Fitting an antibody to ribosomal protein bS16

A phenylalanine stood out from a helix of bS16, a protein of the bacterial small ribosomal subunit, and formed a hydrophobic patch with nearby isoleucines. This was the target site for an antibody Fv, edited one mutant at a time. All structures and binding effects here were predicted rather than measured, and may be mistaken.

Target: MVVIRLARHGRKNFPFYKIVVSDSRFSVKKRFIERIGFFNPFSLVKEKKFNINIDRFQYWINKGAKPSDRTRNLISKFNSIDT

Starting antibody: VH: EVQLVESGGDLVKPGGSLKLSCAASGFTFSDYDMSWVRQTPDKRLEWVATIESDSGSAYYPDSVKGRFTISRDNAKNTLYLQMSSLKSEDSAMYYCAREQEPLVPSLAYWGQGTLVTVSA VL: DIVMTQSPSSLTVTAGEKVTMSCTSSQSLYRSNFNSNALTWYQQKPGQPPKVLIYWAKKRASGVPDRFTGSGSGTDFTLTISSVQAEDLAVYYCQNANPKSSTFGGGTKLELK

Folding the sequences together gives this model.
């Protein structure tokens, strides 16, 4: 099953996340099909804190990929003109 | 295939109340944000309410805030709109709508609508 | 609320002609976290509910013919139909597609001679 999920990277206490398309049977740190975005919780600039490639997100959704709950919540958090 | 069927539209008097329902099928209802959009007699479209799939948070324009309540029953695959203190300007065709894809803000699926008429 | 203004209010054209219609917003619809504008175009044929044509300003929905093109950014957006067909008789609406505060334009009615 193909999923869109967060892959934790960076150092202890300074994580950042890649938003990746992967097979749910494999660890996202070891195998993924495509990186389509990022989440950097330590960025002080909102535009640099989160980004997702809408073209690639839509492509994989059309192929049946399922976003994880964490990925959905993150997208919803940033899906506002006010932010 | 995605299907949305609205019901509960009626003729009501000003100040009255009405509850609309939308039966959903052909998709995992609990995965999607759902909305109500109305079309007034002059053919203008007005967003009325949105309810999130996971948090149940609801959002409304000022024109209906405090008078309308959107809710959902994921076990019944049903979306609701409770309307109270109805006014003549609330007369419209009310559509149930689903977003195109999870977390993509476009309303790709619409029902056929249910007609609400508010008249003395 | 973001005010969406469409122009013209109506158009009459001959089949095969190119049609351009405008949508402007009172505030920018650009979403930097998505590198896209939250602007959706709908087509509504007589007696039917609206149907998505274009989302994120420029992306065609599934099954929408290539003759439909969305363009623009920020506050100024355009829907273009490169060669109008008889089946394109409809009203076209633009929408500020903010899930927490959405607004629609007043529509552009397309008629054929």
């Amino acid at each position: 099953m193909v999923v869109i999920r967060l892959a934790r990277h960076g150092r202890k206490n300074f994580p950042f996340y890649k938003i990746v398309v992967s097979d749910s049977r494999f660890s996202v740190k070891k195998r993924f099909i495509e990186r389509i975005g990022f989440f950097n919780p330590f960025s002080l600039v909102k535009e640099k804190k989160f980004n997702i490639n809408i073209d690639r997100f839509q492509y994989w959704i059309n192929k049946g990929a399922k976003p994880s709950d964490r990925t959905r919540n993150l997208i919803s958090k940033f899906n506002s003109i006010d932010t | 295939e995605v299907q949305l069927v609205e019901s509960g539209g009626d003729l009501v008097k000003p100040g009255g109340s009405l509850k609309l329902s939308c039966a959903a099928s052909g998709f995992t209802f609990s995965d999607y944000d759902m909305s109500w959009v109305r079309q007034t007699p002059d053919k203008r479209l007005e967003w009325v309410a949105t309810i999130e799939s996971d948090s149940g948070s609801a959002y409304y324009p000022d024109s209906v805030k405090g008078r309308f309540t959107i809710s959902r029953d994921n076990a019944k695959n049903t979306l609701y709109l409770q309307m109270s203190s109805l006014k003549s300007e609330d007369s419209a065709m009310y559509y149930c709508a689903r977003e195109q894809e999870p977390l993509v803000p476009s309303l790709a699926y619409w029902g056929q609508g249910t007609l609400v008429t508010v008249s003395a | 609320d973001i005010v969406m203004t469409q122009s013209p209010s109506s158009l009459t054209v001959t089949a095969g002609e190119k049609v351009t219609m405008s949508c402007t917003s009172s505030q920018s619809l650009y979403r930097s976290n998505f590198n896209s504008n939250a602007l959706t175009w709908y087509q509504q044929k007589p007696g039917q509910p609206p149907k998505v044509l274009i989302y994120w300003a420029k992306k065609r929905a599934s099954g929408v013919p290539d003759r439909f093109t969305g363009s623009g950014s920020g506050t100024d957006f355009t829907l273009t139909i490169s060669s109008v067909q008889a089946e394109d008789l409809a009203v076209y609406y633009c929408q500020n597609a903010n899930p927490k505060s959405s607004t629609f334009g007043g529509g552009t009615k397309l008629e054929l001679k």

Numbering is sequential along each chain. Each mutant was made from and compared with the reference, the best design up to that point.

The first mutant combined heavy-chain Asp31→Glu and light-chain Phe34→Tyr. Asp31 had formed a salt bridge with target Lys66, while Phe34 had nestled among target Phe50, Ile52, Ile54, Ile75, Phe78 and Asn79. With these edits, the antibody's predicted hold was about the same, and the reference stayed. The mutant could not be placed reliably on the target, so its contacts offered no explanation.

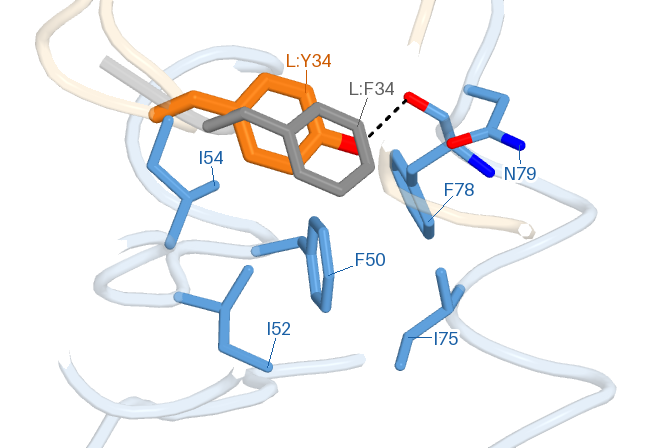
Light-chain Phe34→Tyr near target Phe50, Ile52 and Phe78, with the old side chain gray, the new one orange and target residues blue. These views use one predicted model apiece and draw its polar contacts as dashes; the discussion ignores those that don't recur across predictions.

Next came heavy-chain Pro102→Val and Pro105→Gln in CDR-H3. Pro102 had only grazed target Phe57 and Arg72, and Pro105 target Asn79. The predicted outcome was a gain of affinity, and this mutant became the reference. Both new side chains settled against those same residues, and heavy-chain Leu103 reached target Ile54. Proline restricts the backbone, so the pair of edits may have let the loop fit more closely.

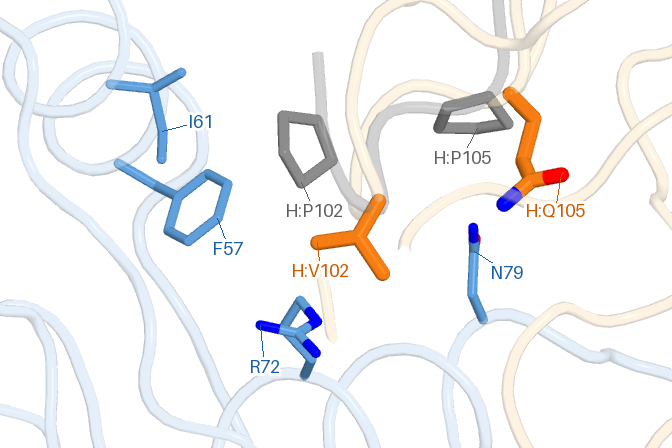
Heavy-chain Pro102→Val and Pro105→Gln with target Phe57, Arg72 and Asn79.

Heavy-chain Val104→Leu was paired with light-chain Asn35→Tyr. Val104 had brushed target Gln58, and Asn35 had hydrogen-bonded to target Asn51. The mutant's computed affinity was roughly maintained, and neither edit was kept. Leu104 lay against target Phe57 and Gln58, and Tyr35 against Asn51, but light-chain Asn33 lost its backbone hydrogen bond with target Ile52. Added packing perhaps offset lost hydrogen bonding.

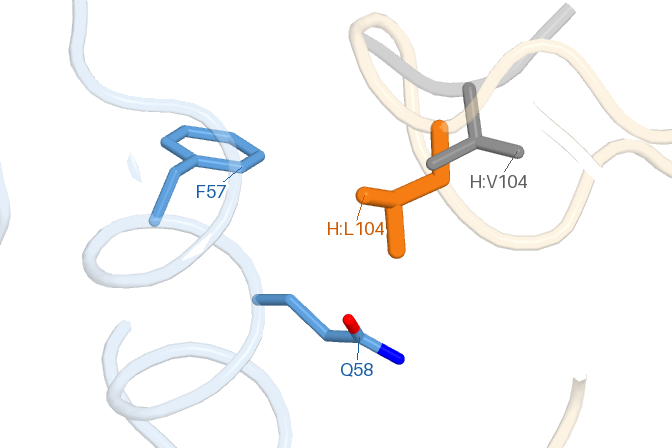
Heavy-chain Val104→Leu beside target Phe57 and Gln58.

Heavy-chain Asp54→Ser and Leu103→Val followed. Asp54, in CDR-H2, had skimmed target Asn73, while Leu103 had covered target Ile52, Ile54, Phe57 and Ile75. The binding prediction was a gain, making this the reference. Ser54 remained peripheral, Val103 kept those contacts except Ile54, and heavy-chain Val102 gained target Ser76. A smaller side chain may have seated the loop better, or removing a charge may have helped; the edits were not tested apart.

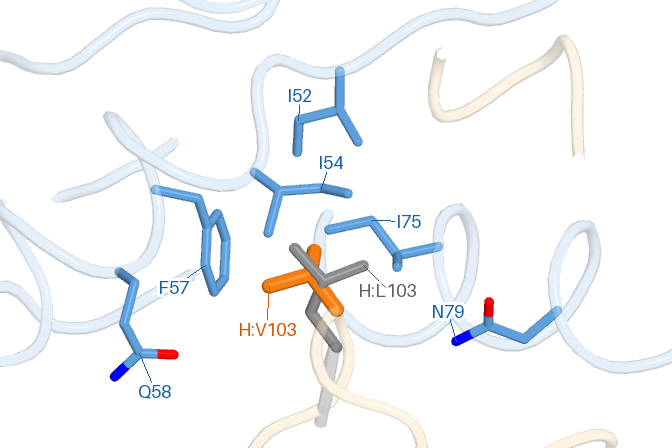
Heavy-chain Leu103→Val among target Ile52, Ile54, Phe57 and Ile75.

Another mutant carried heavy-chain Asp31→Gln and light-chain Ser36→Trp. In this reference, Asp31 had formed a salt bridge with target Arg72, close to the like-charged Asp69, and Ser36 had just reached target Ile54. Modelled affinity after these edits was sharply reduced, and both were dropped. No dependable binding arrangement emerged, so a lost salt bridge and crowding by tryptophan remained guesses.

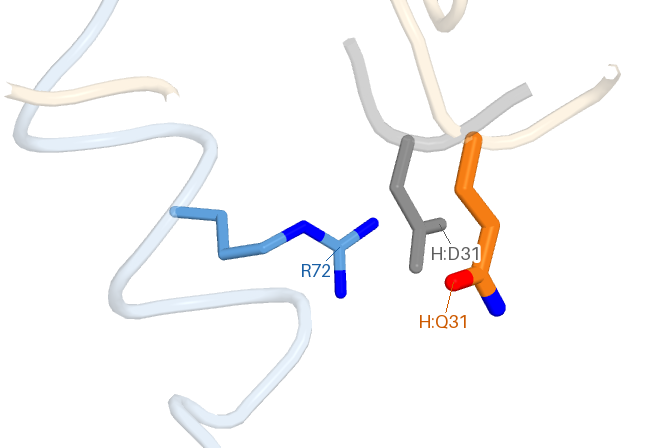
Heavy-chain Asp31→Gln beside target Arg72.

Heavy-chain Glu52→Gln changed a CDR-H2 residue with no lasting target contact. With this edit, the expected hold was essentially unchanged, and the reference stood. Gln52 brushed target Ser76 and Ser80, and light-chain Pro99 met Ser80, contacts probably too marginal to matter.

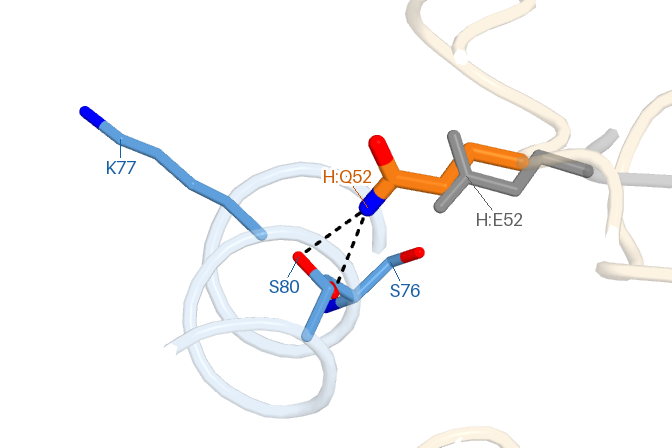
Heavy-chain Glu52→Gln near target Ser76, Lys77 and Ser80.

Heavy-chain Glu52→Asp shortened the same unengaged side chain while keeping its charge. The predicted outcome was no real change in affinity, and the edit was set aside. Asp52 hydrogen-bonded to target Ser76, but may simply have traded a bond to water for one to protein.

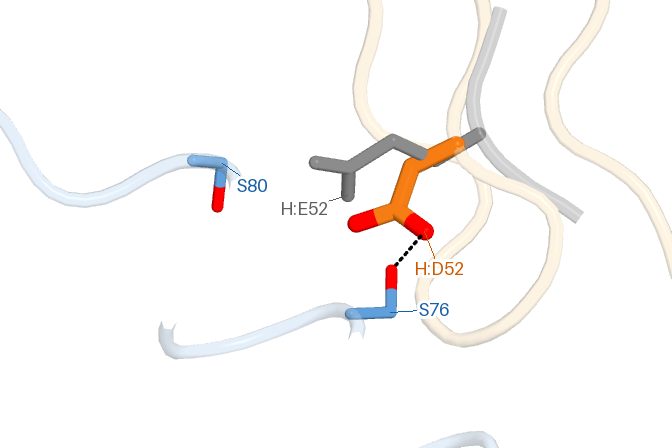
Heavy-chain Glu52→Asp near target Ser76 and Ser80.

Light-chain Phe34→Trp enlarged the CDR-L1 ring that had rested on target Phe50, Ile52, Ile54, Phe78 and Asn79. The mutant's computed affinity decreased, so Phe34 stayed. Trp34 filled much the same pocket and hydrogen-bonded to the backbone of target Phe78. However, light-chain Asn33 shifted from target Phe50 to Phe78, and heavy-chain Val102 lost target Arg72, suggesting that the larger ring disturbed the surrounding fit.

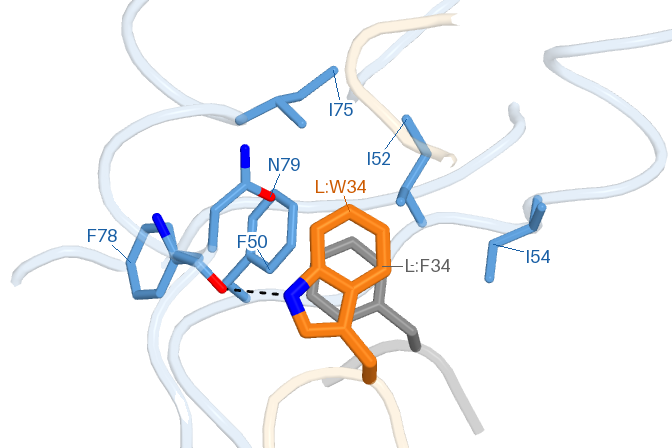
Light-chain Phe34→Trp among target Phe50, Ile52, Ile75 and Phe78.

Heavy-chain Glu101→Leu came with light-chain Lys100→Ser. Glu101 had leaned on target Phe57 and Ile61, and Lys100, in CDR-L3, on target Ser80. The binding prediction was a loss, and the reference remained. Leu101 kept only Ile61, and Ser100 scarcely reached Ser80. Although CDR-H2 gained hydrogen bonds, heavy-chain Val102 and Gln105 lost packing, so an unsettled CDR-H3 was a plausible cause.

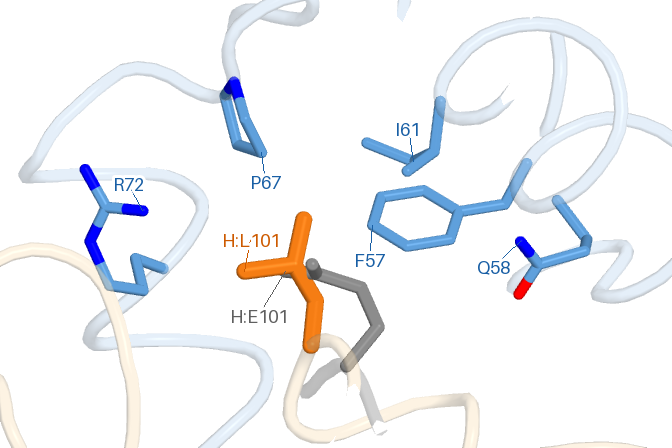
Heavy-chain Glu101→Leu near target Phe57, Gln58 and Ile61.

Light-chain Ser36→Phe and Trp56→Ile both faced target Ile54, which Ser36 had grazed and Trp56, in CDR-L2, had pressed against. Predicted affinity after the pair was reduced, and neither was kept. Phe36 took over the contact as Ile56 largely withdrew, while heavy-chain Val102 and Gln105 lost interactions with target Asn79. Relocating the aromatic bulk may have shifted the antibody, outweighing contacts gained elsewhere.

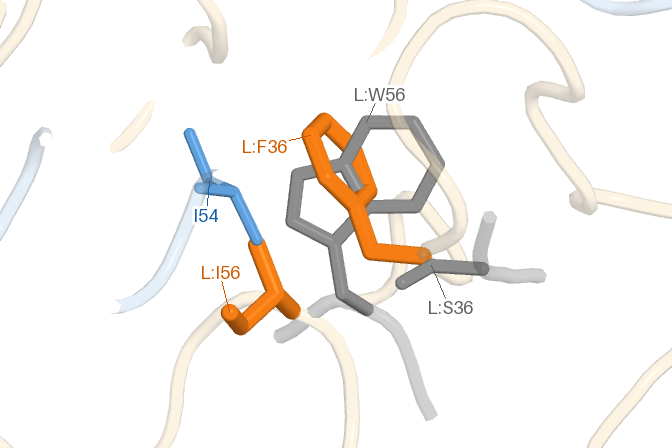
Light-chain Ser36→Phe and Trp56→Ile around target Ile54.

Heavy-chain Val103→Met and Val104→Asn were tried together. Val103 had sat on target Ile52, Phe57 and Ile75, and Val104 had lightly touched target Gln58. With these edits, the modelled hold was much the same, and the valines stayed. Met103 added target Ile54, while Asn104 still only skimmed Gln58. The patch apparently tolerated a longer, flexible hydrophobic side chain in this pairing.

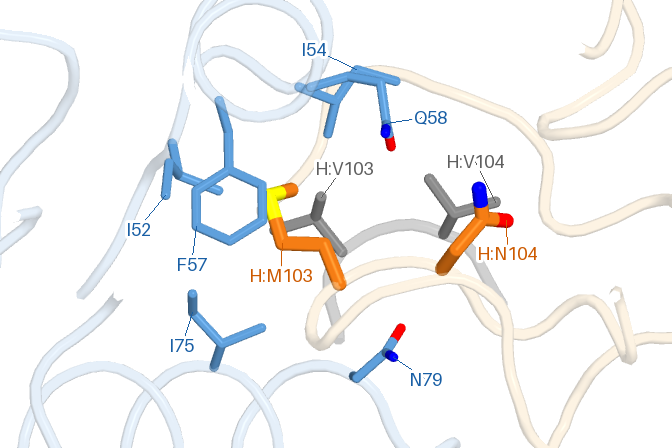
Heavy-chain Val103→Met and Val104→Asn with target Ile54, Phe57, Gln58 and Ile75.

Heavy-chain Glu101→Asn replaced the acid lying against target Phe57 and Ile61. The predicted outcome was a gain of affinity, and the mutant became the reference. Asn101 retained Phe57 and hydrogen-bonded to target Gln58, though heavy-chain Val102 lost its own packing on Phe57. A neutral amide probably suited this edge of the patch because it avoided burying a charge yet offered a hydrogen bond that leucine could not.

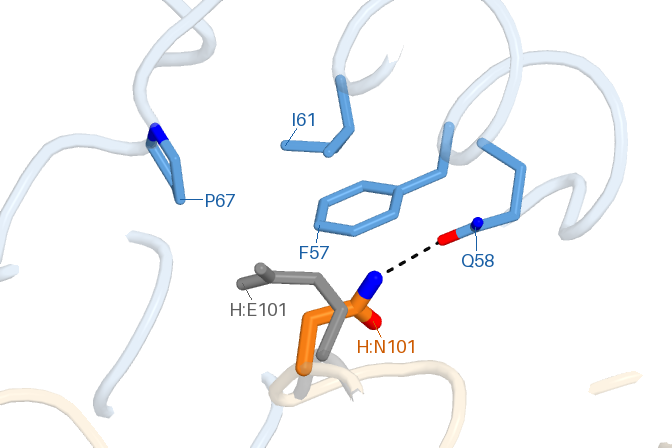
Heavy-chain Glu101→Asn near target Phe57, Gln58 and Ile61.

Heavy-chain Val103→Leu was joined by light-chain Asn33→Ser. Val103 had by now covered target Ile52, Ile54, Phe57 and Ile75. Asn33 had hydrogen-bonded to the target backbone at Lys46, Glu47 and Phe50, and through its own backbone to Asn51 and Ile52. The mutant's expected affinity decreased, and it was discarded. Leu103 touched the same residues as valine, whereas Ser33 rested on target Phe50 and Phe78 without those hydrogen bonds. Losing that network was the likelier cause, though leucine may have contributed.

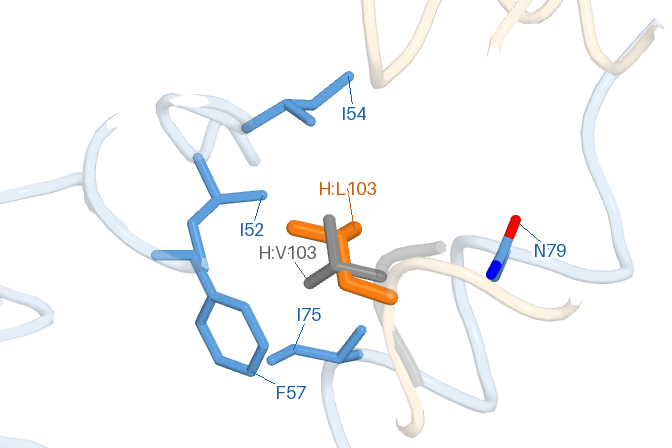
Heavy-chain Val103→Leu among target Ile52, Ile54, Phe57 and Ile75.

Heavy-chain Val103→Leu was also combined with light-chain Lys100→Glu. Val103 had occupied the hydrophobic patch, and Lys100 had lain against target Ser80. The binding prediction was a large loss, and the reference stood. Leu103 again kept valine's partners and Glu100 added a hydrogen bond to Ser80, while light-chain Phe34 lost target Ile75. These contacts hardly explained so large a drop; repulsion between Glu100 and target Asp82 was one possibility.

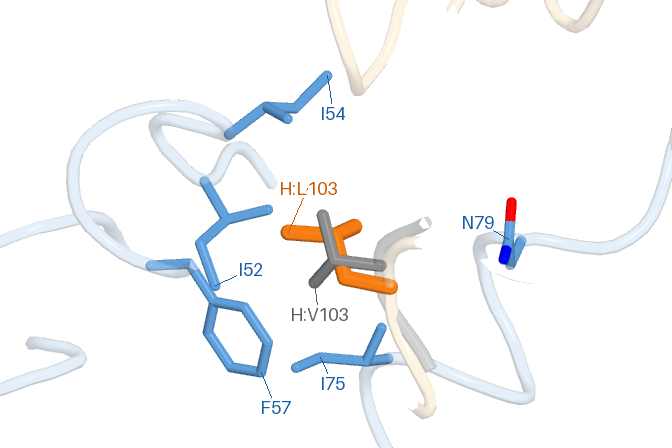
Heavy-chain Val103→Leu with target Ile52, Phe57, Ile75 and Asn79.

Heavy-chain Glu52→Leu accompanied light-chain Lys100→Ser. Glu52 had brushed target Ser76, and Lys100 had contacted target Ser80. Computed affinity after these edits was about unchanged, and neither was adopted. Leu52 grazed Ser80, and Ser100 hydrogen-bonded to its backbone. Lysine thus seemed dispensable, hinting that leucine at heavy-chain 101 had been the trouble in the earlier Ser100 mutant.

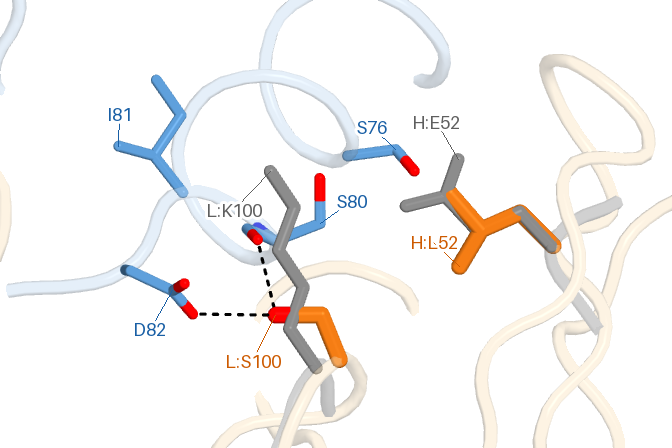
Heavy-chain Glu52→Leu and light-chain Lys100→Ser near target Ser76, Ser80 and Asp82.

The best design overall carried heavy-chain Asp54→Ser, Glu101→Asn, Pro102→Val, Leu103→Val and Pro105→Gln, with the light chain unchanged. It was predicted to bind far better than the starting antibody, and its interface was modelled with confidence.

Final antibody: VH: EVQLVESGGDLVKPGGSLKLSCAASGFTFSDYDMSWVRQTPDKRLEWVATIESSSGSAYYPDSVKGRFTISRDNAKNTLYLQMSSLKSEDSAMYYCAREQNVVVQSLAYWGQGTLVTVSA VL: DIVMTQSPSSLTVTAGEKVTMSCTSSQSLYRSNFNSNALTWYQQKPGQPPKVLIYWAKKRASGVPDRFTGSGSGTDFTLTISSVQAEDLAVYYCQNANPKSSTFGGGTKLELK

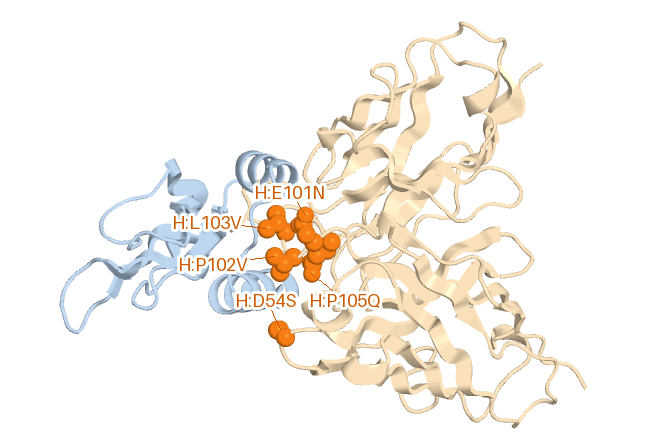
The final complex, with the target pale blue, the antibody pale orange and the changed side chains as orange spheres.

Taken together, the predictions favored covering target Ile52, Ile54, Phe57 and Ile75 with compact hydrophobic residues at heavy-chain 102 and 103, alongside light-chain Phe34 and Trp56. At the rim they favored neutral amides: heavy-chain Asn101 for target Gln58, heavy-chain Gln105 for target Asn79, and light-chain Asn33 for the target backbone. The best design also held salt bridges from heavy-chain Asp31 to target Arg72 and from light-chain Lys59 to target Asp55, while heavy-chain 52 and 104 appeared tolerant of change.

The predictions argued against tryptophan at light-chain 34. Less certainly, since these changes came in pairs, they disfavored prolines at heavy-chain 102 and 105, leucine at heavy-chain 101 or 103, losing the acid at heavy-chain 31, serine at light-chain 33, bulk at light-chain 36 and an acid at light-chain 100.